A site that mixes exposed nonpolar helix surface with charged side chains poses a double problem: a binder has to bury the greasy part without leaving charges stranded or badly paired. The target here was a Nitrosopumilus output domain-containing protein from the TACK group, possibly a single domain of it, and the binder was a 122-residue nanobody. Nothing was tested at the bench; every structure was computed, and every effect was judged from the predicted interface.

Target sequence: MENYTVKRALVAVIIERTLNEFGKAEYREVENRLESEYGIYFTDCLENPEYFKRVIQDIYGNAHKQILEKINDYLGELREQKDYSDFIKILEHTN

Starting nanobody: QVQLQESGGGLVQAGGSLRLSCAASGNTFDIDITGWYRQAPGKEREFVAGIIRSGGAFYADSVKGRFTISRDNAKNTVYLQMNSLKPEDTAVYYCAVLALISSPEPRVEEYWGQGTQVTVSS

The two are predicted to dock like this:
């Protein structure tokens, strides 16, 4: 599935699944912060990785690295595609 | 494992309608995205429509306003209602699913149906 809209949907689903594995309360907090601070949803994170990164860093602290690792694991070889690799590179970039 | 069976294809005149079904069986708890693709002779397979677990639907520009994707969770079936059909909609239509699997390791798995022929005559 190579359409950009499908990629947005897949990234959103991966994020939702990953955050729920780390806790439902924190999942809701991420969802609420993305909307209240940036006016975006999980389906917008592929296009807005810096906003997503800031929110998970704030909410999870050092544990956000484990979230990134799980997202990477789900994506696997899909990261060979530029849209996914660009997304991950921004998430992994330290300030 | 997920098995997919498409149905509802056939011959229809331009301007007509068809409803395709994609029945899923097996480990359907893991299905996160269901999509319809199509492939016309001599062309590459292209995305048509998709629906995520939470119910959000999304479409290729070429079918927006004419096609509607929906899901019946009780039947594990996804539908594609195709209205205002055109000869250029002629293709084999494939159902596909993406499933996020957490064990033994996190991964995305992709499953495909065998396809159903849609032919739109002028």
């Amino acid at each position: 599935m190579e359409n950009y809209t499908v990629k947005r949907a897949l990234v959103a689903v991966i994020i939702e699944r990953t955050l729920n594995e780390f806790g439902k309360a924190e999942y809701r907090e991420v969802e609420n912060r993305l909307e209240s601070e940036y006016g975006i949803y999980f389906t917008d994170c592929l296009e807005n990785p810096e906003y997503f990164k800031r929110v998970i860093q704030d909410i999870y602290g050092n544990a956000h690295k484990q979230i990134l690792e799980k997202i990477n694991d789900y994506l696997g070889e899909l990261r060979e595609q530029k849209d996914y690799s660009d997304f991950i590179k921004i998430l992994e970039h330290t300030n | 494992q997920v098995q997919l069976q498409e149905s509802g294809g056939g011959l229809v005149q331009a301007g007509g309608s068809l409803r395709l079904s994609c029945a899923a069986s097996g480990n359907t708890f893991d299905i996160d995205i269901t999509g319809w693709y199509r492939q016309a002779p001599g062309k590459e397979r292209e995305f048509v429509a998709g629906i995520i677990r939470s119910g959000g639907a999304f479409y290729a520009d070429s079918v927006k306003g004419r096609f509607t994707i929906s899901r019946d969770n009780a039947k594990n079936t996804v539908y594609l209602q195709m209205n205002s059909l055109k000869p250029e909609d002629t293709a084999v239509y494939y159902c596909a699913v993406l499933a996020l699997i957490s064990s033994p390791e996190p991964r995305v798995e992709e499953y495909w149906g065998q396809g159903t022929q849609v032919t739109v005559s002028s």

Residues are numbered sequentially along each chain, not by an antibody scheme. A script chose the swaps, which were all in the binder, and each design was built on and compared with the best design so far.

The first design carried p.Ile52Arg in CDR2, where isoleucine only grazed the target's Ala9 and Val13. The swap was expected to help and was kept. Arginine rested more fully against both residues, probably because its long aliphatic stem reached a surface that the shorter, branched side chain could not cover.

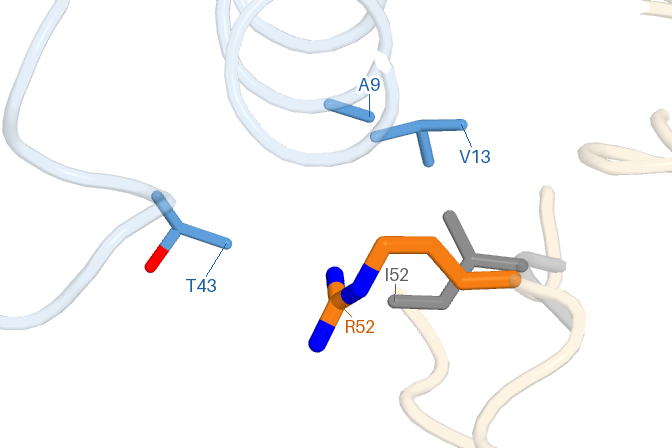
The swap p.Ile52Arg near target Ala9, Val13 and Thr43, with the old side chain gray, the new one orange and target residues blue. The close-ups each come from a single predicted structure, whose polar contacts are dashed; only those that persist from model to model count as bonds in the text.

In CDR3, p.Leu100Tyr replaced a leucine that lay against target Val13, Ile14, Arg17 and Tyr74 and made a backbone hydrogen bond to Arg17. This was expected to hurt badly and was dropped. Tyrosine retained only the Arg17 contacts, while binder Pro106 lost target Tyr74 and binder Val108 lost target Leu10. The ring seemed too bulky for this space, disturbing the rest of the loop.

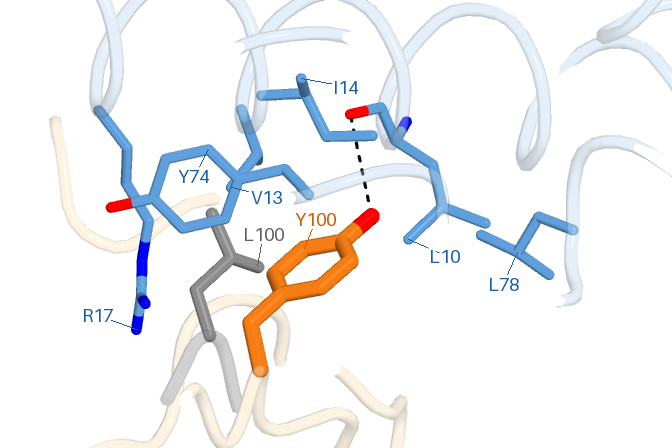
The swap p.Leu100Tyr with target Leu10, Val13, Ile14, Arg17, Tyr74 and Leu78.

Leu98, also in CDR3, was in faint contact with target Val6 and Leu10 when p.Leu98Tyr was tried. No real change was expected, and leucine stayed. The tyrosine leaned on Val6, and binder Ser102 gained a hydrogen bond to target Tyr74. There appeared to be room for a ring here, but little reward for filling it.

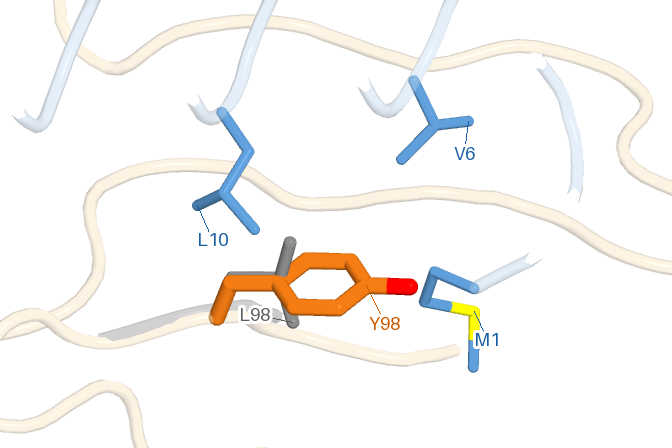
The swap p.Leu98Tyr with target Met1, Val6 and Leu10.

The swap p.Ser54Asn altered a CDR2 residue that had no lasting contact with the target. It was expected to help, and this became the best design so far. Asparagine made no steady contact either, although binder Ser102 hydrogen-bonded to target Tyr74. That bond had also appeared with Tyr98 without benefit, so the contacts did not explain the gain.

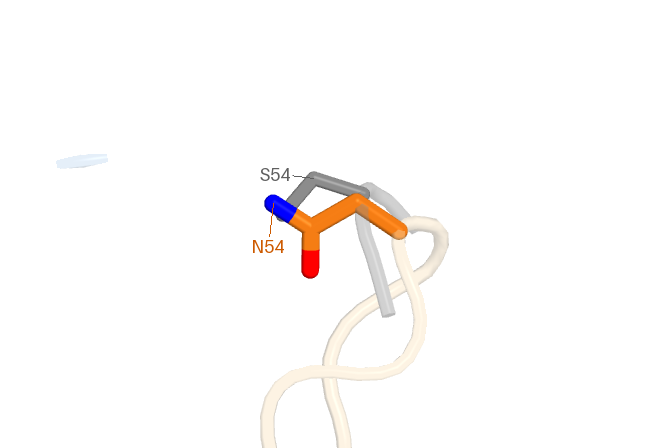
The swap p.Ser54Asn, with no target residue close enough to be drawn.

The next design, p.Asp32Glu/p.Val108Ile, lengthened two side chains. Asp32 in CDR1 had touched target Val13 and formed a salt bridge with Arg17, and Val108 in CDR3 had sat against target Leu10 and Leu78. Together the swaps were expected to help, and both were carried forward. Glu32 preserved the aspartate's contacts, while Ile108 added Ile14 and a backbone-to-backbone hydrogen bond with Tyr74. Binder Ala96 and Glu110 engaged target Met1, though binder Ile33 and Leu100 gave up some nonpolar contact. Fuller packing between the helices was a plausible cause, but neither swap was tested alone.

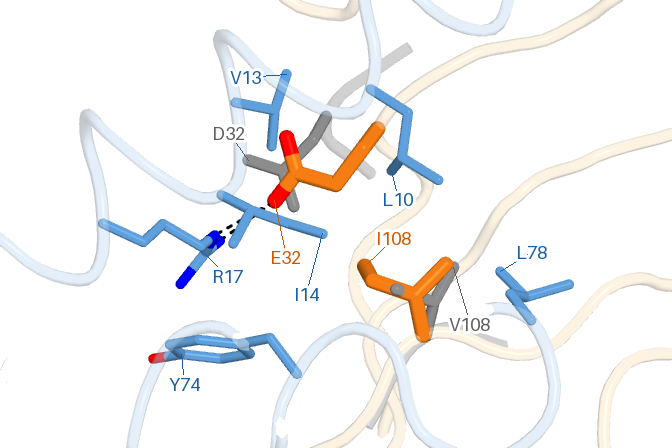
The swaps p.Asp32Glu/p.Val108Ile with target Leu10, Val13, Ile14, Arg17, Tyr74 and Leu78.

With p.Ile33Leu, a CDR1 residue resting on target Ala9 and Leu10 was exchanged for its isomer. The change was expected to hurt and was not retained. Leucine touched the same residues, so the contacts gave no explanation; isoleucine's branch near the backbone may have suited the local shape better.

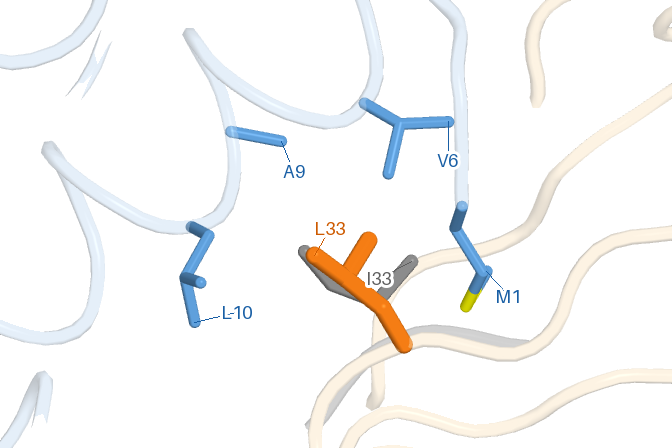
The swap p.Ile33Leu with target Met1, Val6, Ala9 and Leu10.

Its neighbor Thr34 merely brushed target Met1 before p.Thr34Leu. This design was set aside because the swap was expected to hurt. Leucine found no steady partner on the target. Since so little contact was at stake, the cost may have lain in how the residue supported CDR1.

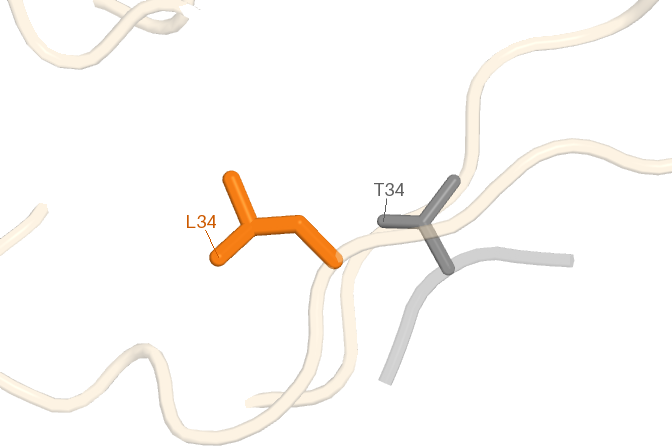
The swap p.Thr34Leu, with no target residue near enough to be shown.

At the base of CDR3, p.Val97Tyr replaced another residue in marginal contact with target Met1. Tyrosine was expected to hurt, so valine remained. The ring did not settle on the target, binder Tyr37 lost Met1, and several binder residues shifted onto target Val13. A large side chain here probably nudged the surrounding loops out of position.

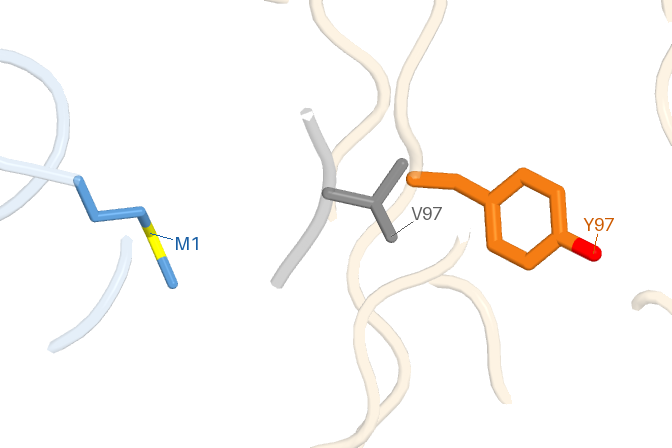
The swap p.Val97Tyr with target Met1.

The swap p.Glu32Lys reversed the charge of the residue that touched target Val13 and paired with Arg17. It was expected to hurt severely and was discarded. Lysine still reached Val13 but placed a positive charge beside Arg17. Trading attraction for repulsion was the likely cause, and new nonpolar contacts from binder Ile33 and Leu100 did not make up for it.

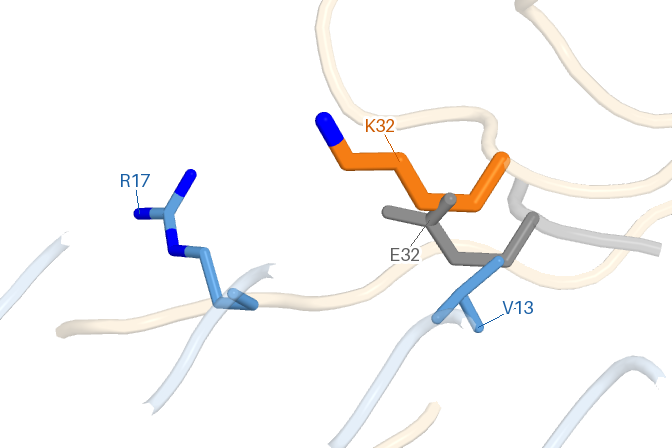
The swap p.Glu32Lys with target Val13 and Arg17.

In p.Val97Leu/p.Leu100Arg, the outgoing valine skimmed target Met1 and the outgoing leucine lay against target Arg17 and Tyr74. The pair was expected to hurt a great deal, and neither swap was kept. Leu97 stayed in faint contact with Met1, whereas Arg100 held on to Tyr74 but brought its charge close to Arg17. Repulsion was the natural suspect, although a cost from position 97 could not be excluded.

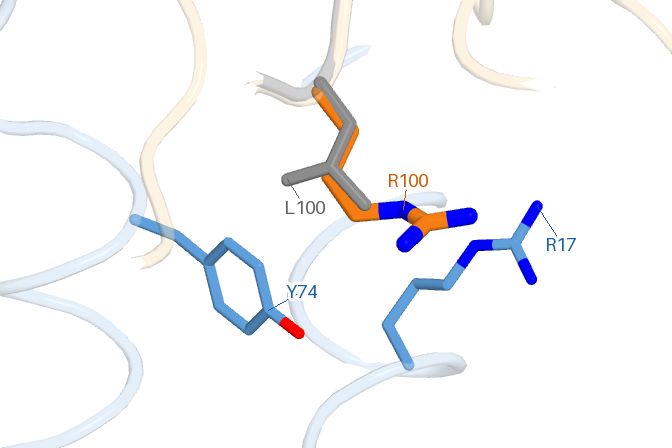
The swap p.Leu100Arg with target Arg17 and Tyr74.

The design p.Ser102Thr/p.Ile108Val changed a CDR3 serine that by then had no steady contact, along with the isoleucine that touched target Leu10, Ile14 and Leu78 and bonded to the Tyr74 backbone. It was expected to make little difference, and the best design so far stood. Val108 lost Ile14 and the backbone bond, while Thr102 hydrogen-bonded to Arg17 and Tyr74, and binder Leu100 regained Val13 and Ile14. Gains and losses may have cancelled.

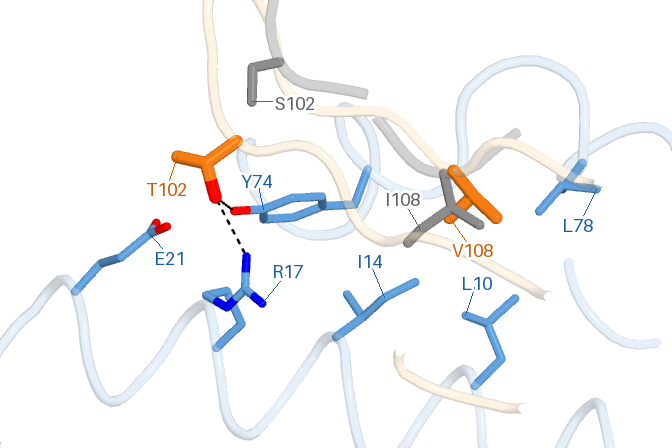
The swaps p.Ser102Thr/p.Ile108Val with target Leu10, Ile14, Arg17, Glu21, Tyr74 and Leu78.

Arg107 in CDR3 lay at the fringe of target Asp73 and Tyr74 and was the subject of p.Arg107Leu. Replacing it was expected to hurt, and the arginine stayed. Leucine kept only a light touch on Tyr74. A loose attraction to Asp73 may have been lost, though no salt bridge had been seen there.

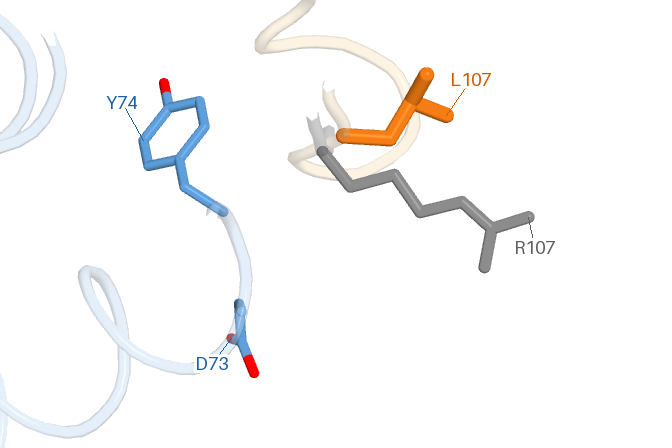
The swap p.Arg107Leu with target Asp73 and Tyr74.

The swap p.Leu98Arg put a charge in place of a leucine that now rested on target Met1 and Leu10. The expected effect was neutral, and the swap was not adopted. Arginine formed a salt bridge with target Glu2, and binder Tyr37 moved from Met1 to a hydrogen bond with Glu2. Polar contacts apparently stood in for nonpolar ones at about equal value.

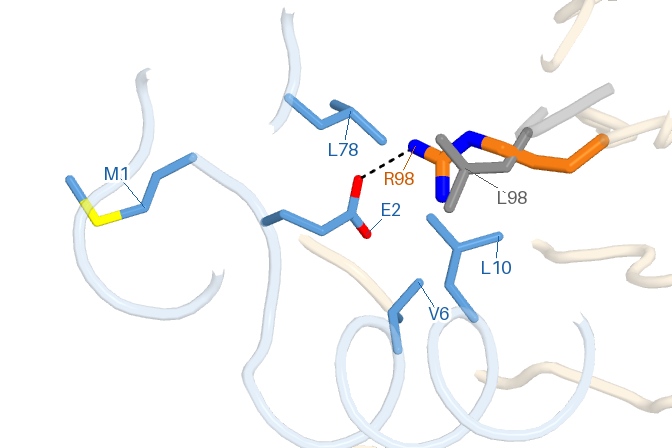
The swap p.Leu98Arg with target Met1, Glu2, Val6, Leu10 and Leu78.

With p.Ile33Phe, an aromatic ring replaced the isoleucine on target Ala9 and Leu10. This was expected to hurt heavily and was rejected. Phenylalanine left both residues for Val6, while binder Ala96 lost target Met1 and binder Ile108 lost target Ile14. Taken with the leucine result, this suggested a space sensitive to both shape and size.

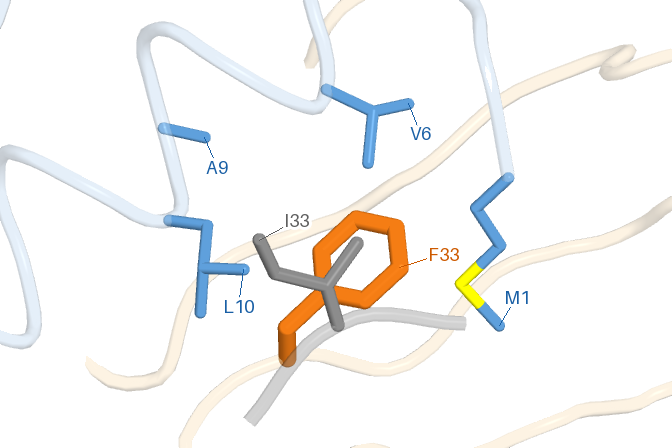
The swap p.Ile33Phe with target Met1, Val6, Ala9 and Leu10.

Two CDR2 residues changed in p.Arg52Lys/p.Phe58Leu. At this stage Arg52 touched target Ala9 and formed a salt bridge with Glu16, while Phe58 covered target Thr5 and Val6. The combination was expected to hurt and went no further. Lysine lost the salt bridge and only grazed Ala9, whereas leucine kept the ring's partners. That pointed toward position 52, although the smaller side chain at 58 may have shared the blame.

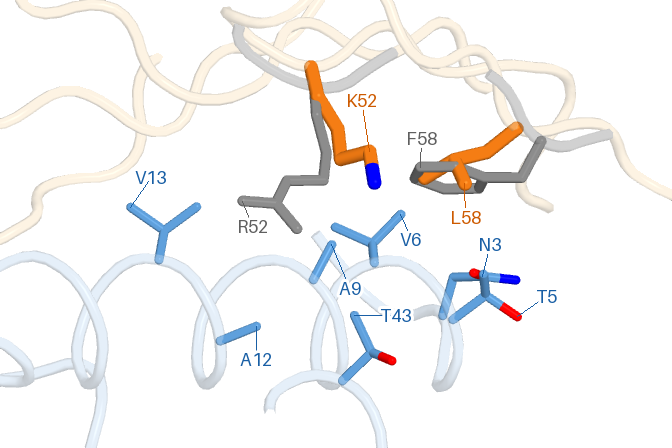
The swaps p.Arg52Lys/p.Phe58Leu with target Asn3, Thr5, Val6, Ala9, Ala12, Val13 and Thr43.

In p.Glu32Arg/p.Phe58Tyr, the swaps fell on the glutamate that met target Val13 and Arg17 and on the ring over target Thr5 and Val6. They were expected to hurt sharply, and both were dropped. Arg32 still touched Val13 but faced Arg17 with a like charge, and Tyr58 traded Val6 for Ala9. The earlier lysine result made repulsion at position 32 the likelier cause, leaving the tyrosine's own effect unknown.

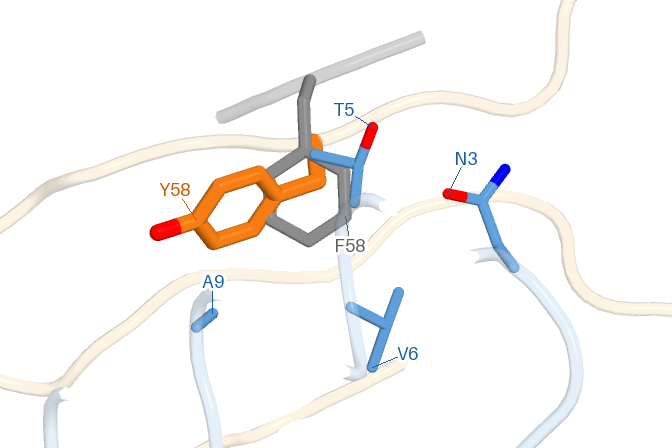
The swap p.Phe58Tyr with target Asn3, Thr5, Val6 and Ala9.

The CDR1 design p.Asp30Met/p.Gly35Val replaced an aspartate salt-bridged to target Arg17 and a glycine in slight contact with target Met1. It was expected neither to help nor to hurt, and it was not taken up. Met30 made no steady contact, while Val35 reached target Val6. Either the new packing offset the lost salt bridge, or that bridge mattered little while Glu32 remained.

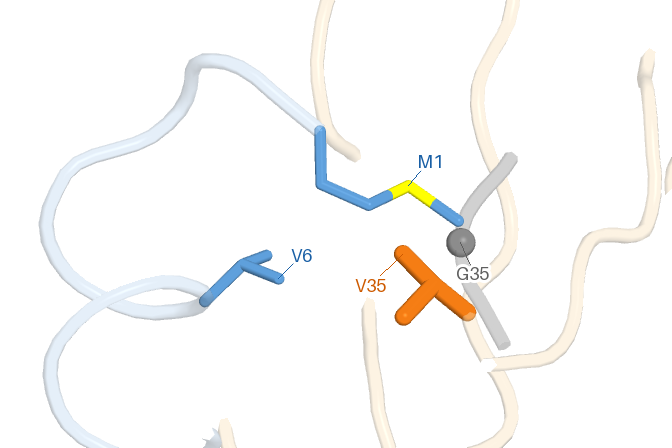
The swap p.Gly35Val with target Met1 and Val6.

The best design overall was p.Asp32Glu/p.Ile52Arg/p.Ser54Asn/p.Val108Ile. It was predicted to be far better than the starting nanobody, and its interface was modelled with confidence.

Final nanobody: QVQLQESGGGLVQAGGSLRLSCAASGNTFDIEITGWYRQAPGKEREFVAGIRRNGGAFYADSVKGRFTISRDNAKNTVYLQMNSLKPEDTAVYYCAVLALISSPEPRIEEYWGQGTQVTVSS

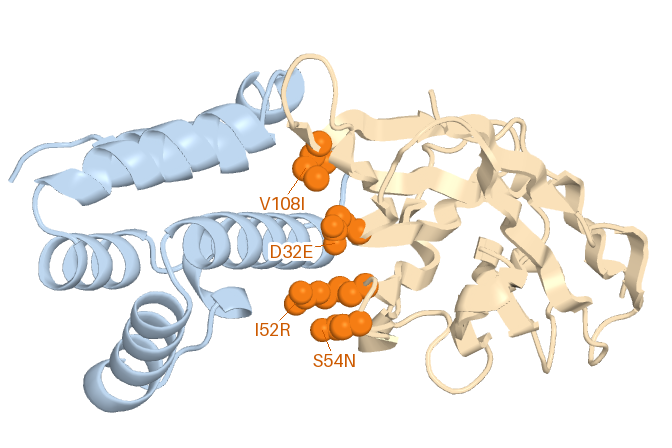
The whole final complex, with the target pale blue, the binder pale orange and the side chains that differ from the start as orange spheres.

For this target, the predictions favored close-fitting aliphatic side chains on the nonpolar helix surface, with complementary charges around it. The nonpolar center was carried by binder Ile33 on target Ala9 and Leu10, Leu100 against Arg17 and Tyr74, and Ile108 among Leu10, Ile14 and Leu78, where valine also served when accompanied by Thr102. Binder Phe47 and Phe58 covered the region around target Val6, and Tyr37, Ala96, Leu98, Glu110 and Trp112 surrounded Met1. Of these, position 98 proved tolerant, accepting tyrosine or arginine.

Among the charges, the predictions favored an acid at binder position 32 facing target Arg17 and an arginine at 52, able to lie across Ala9 and reach Glu16. They also favored Arg107 and Asn54, for reasons the contacts left unclear. They weighed most heavily against a positive charge at 32, aromatic rings at 33 or 100 and, less certainly, arginine at 100, although binder Arg53 persisted near Arg17 in the final design. Leucine at 33 or 34 and tyrosine at 97 were also disfavored, so added hydrophobic bulk was no substitute for fit.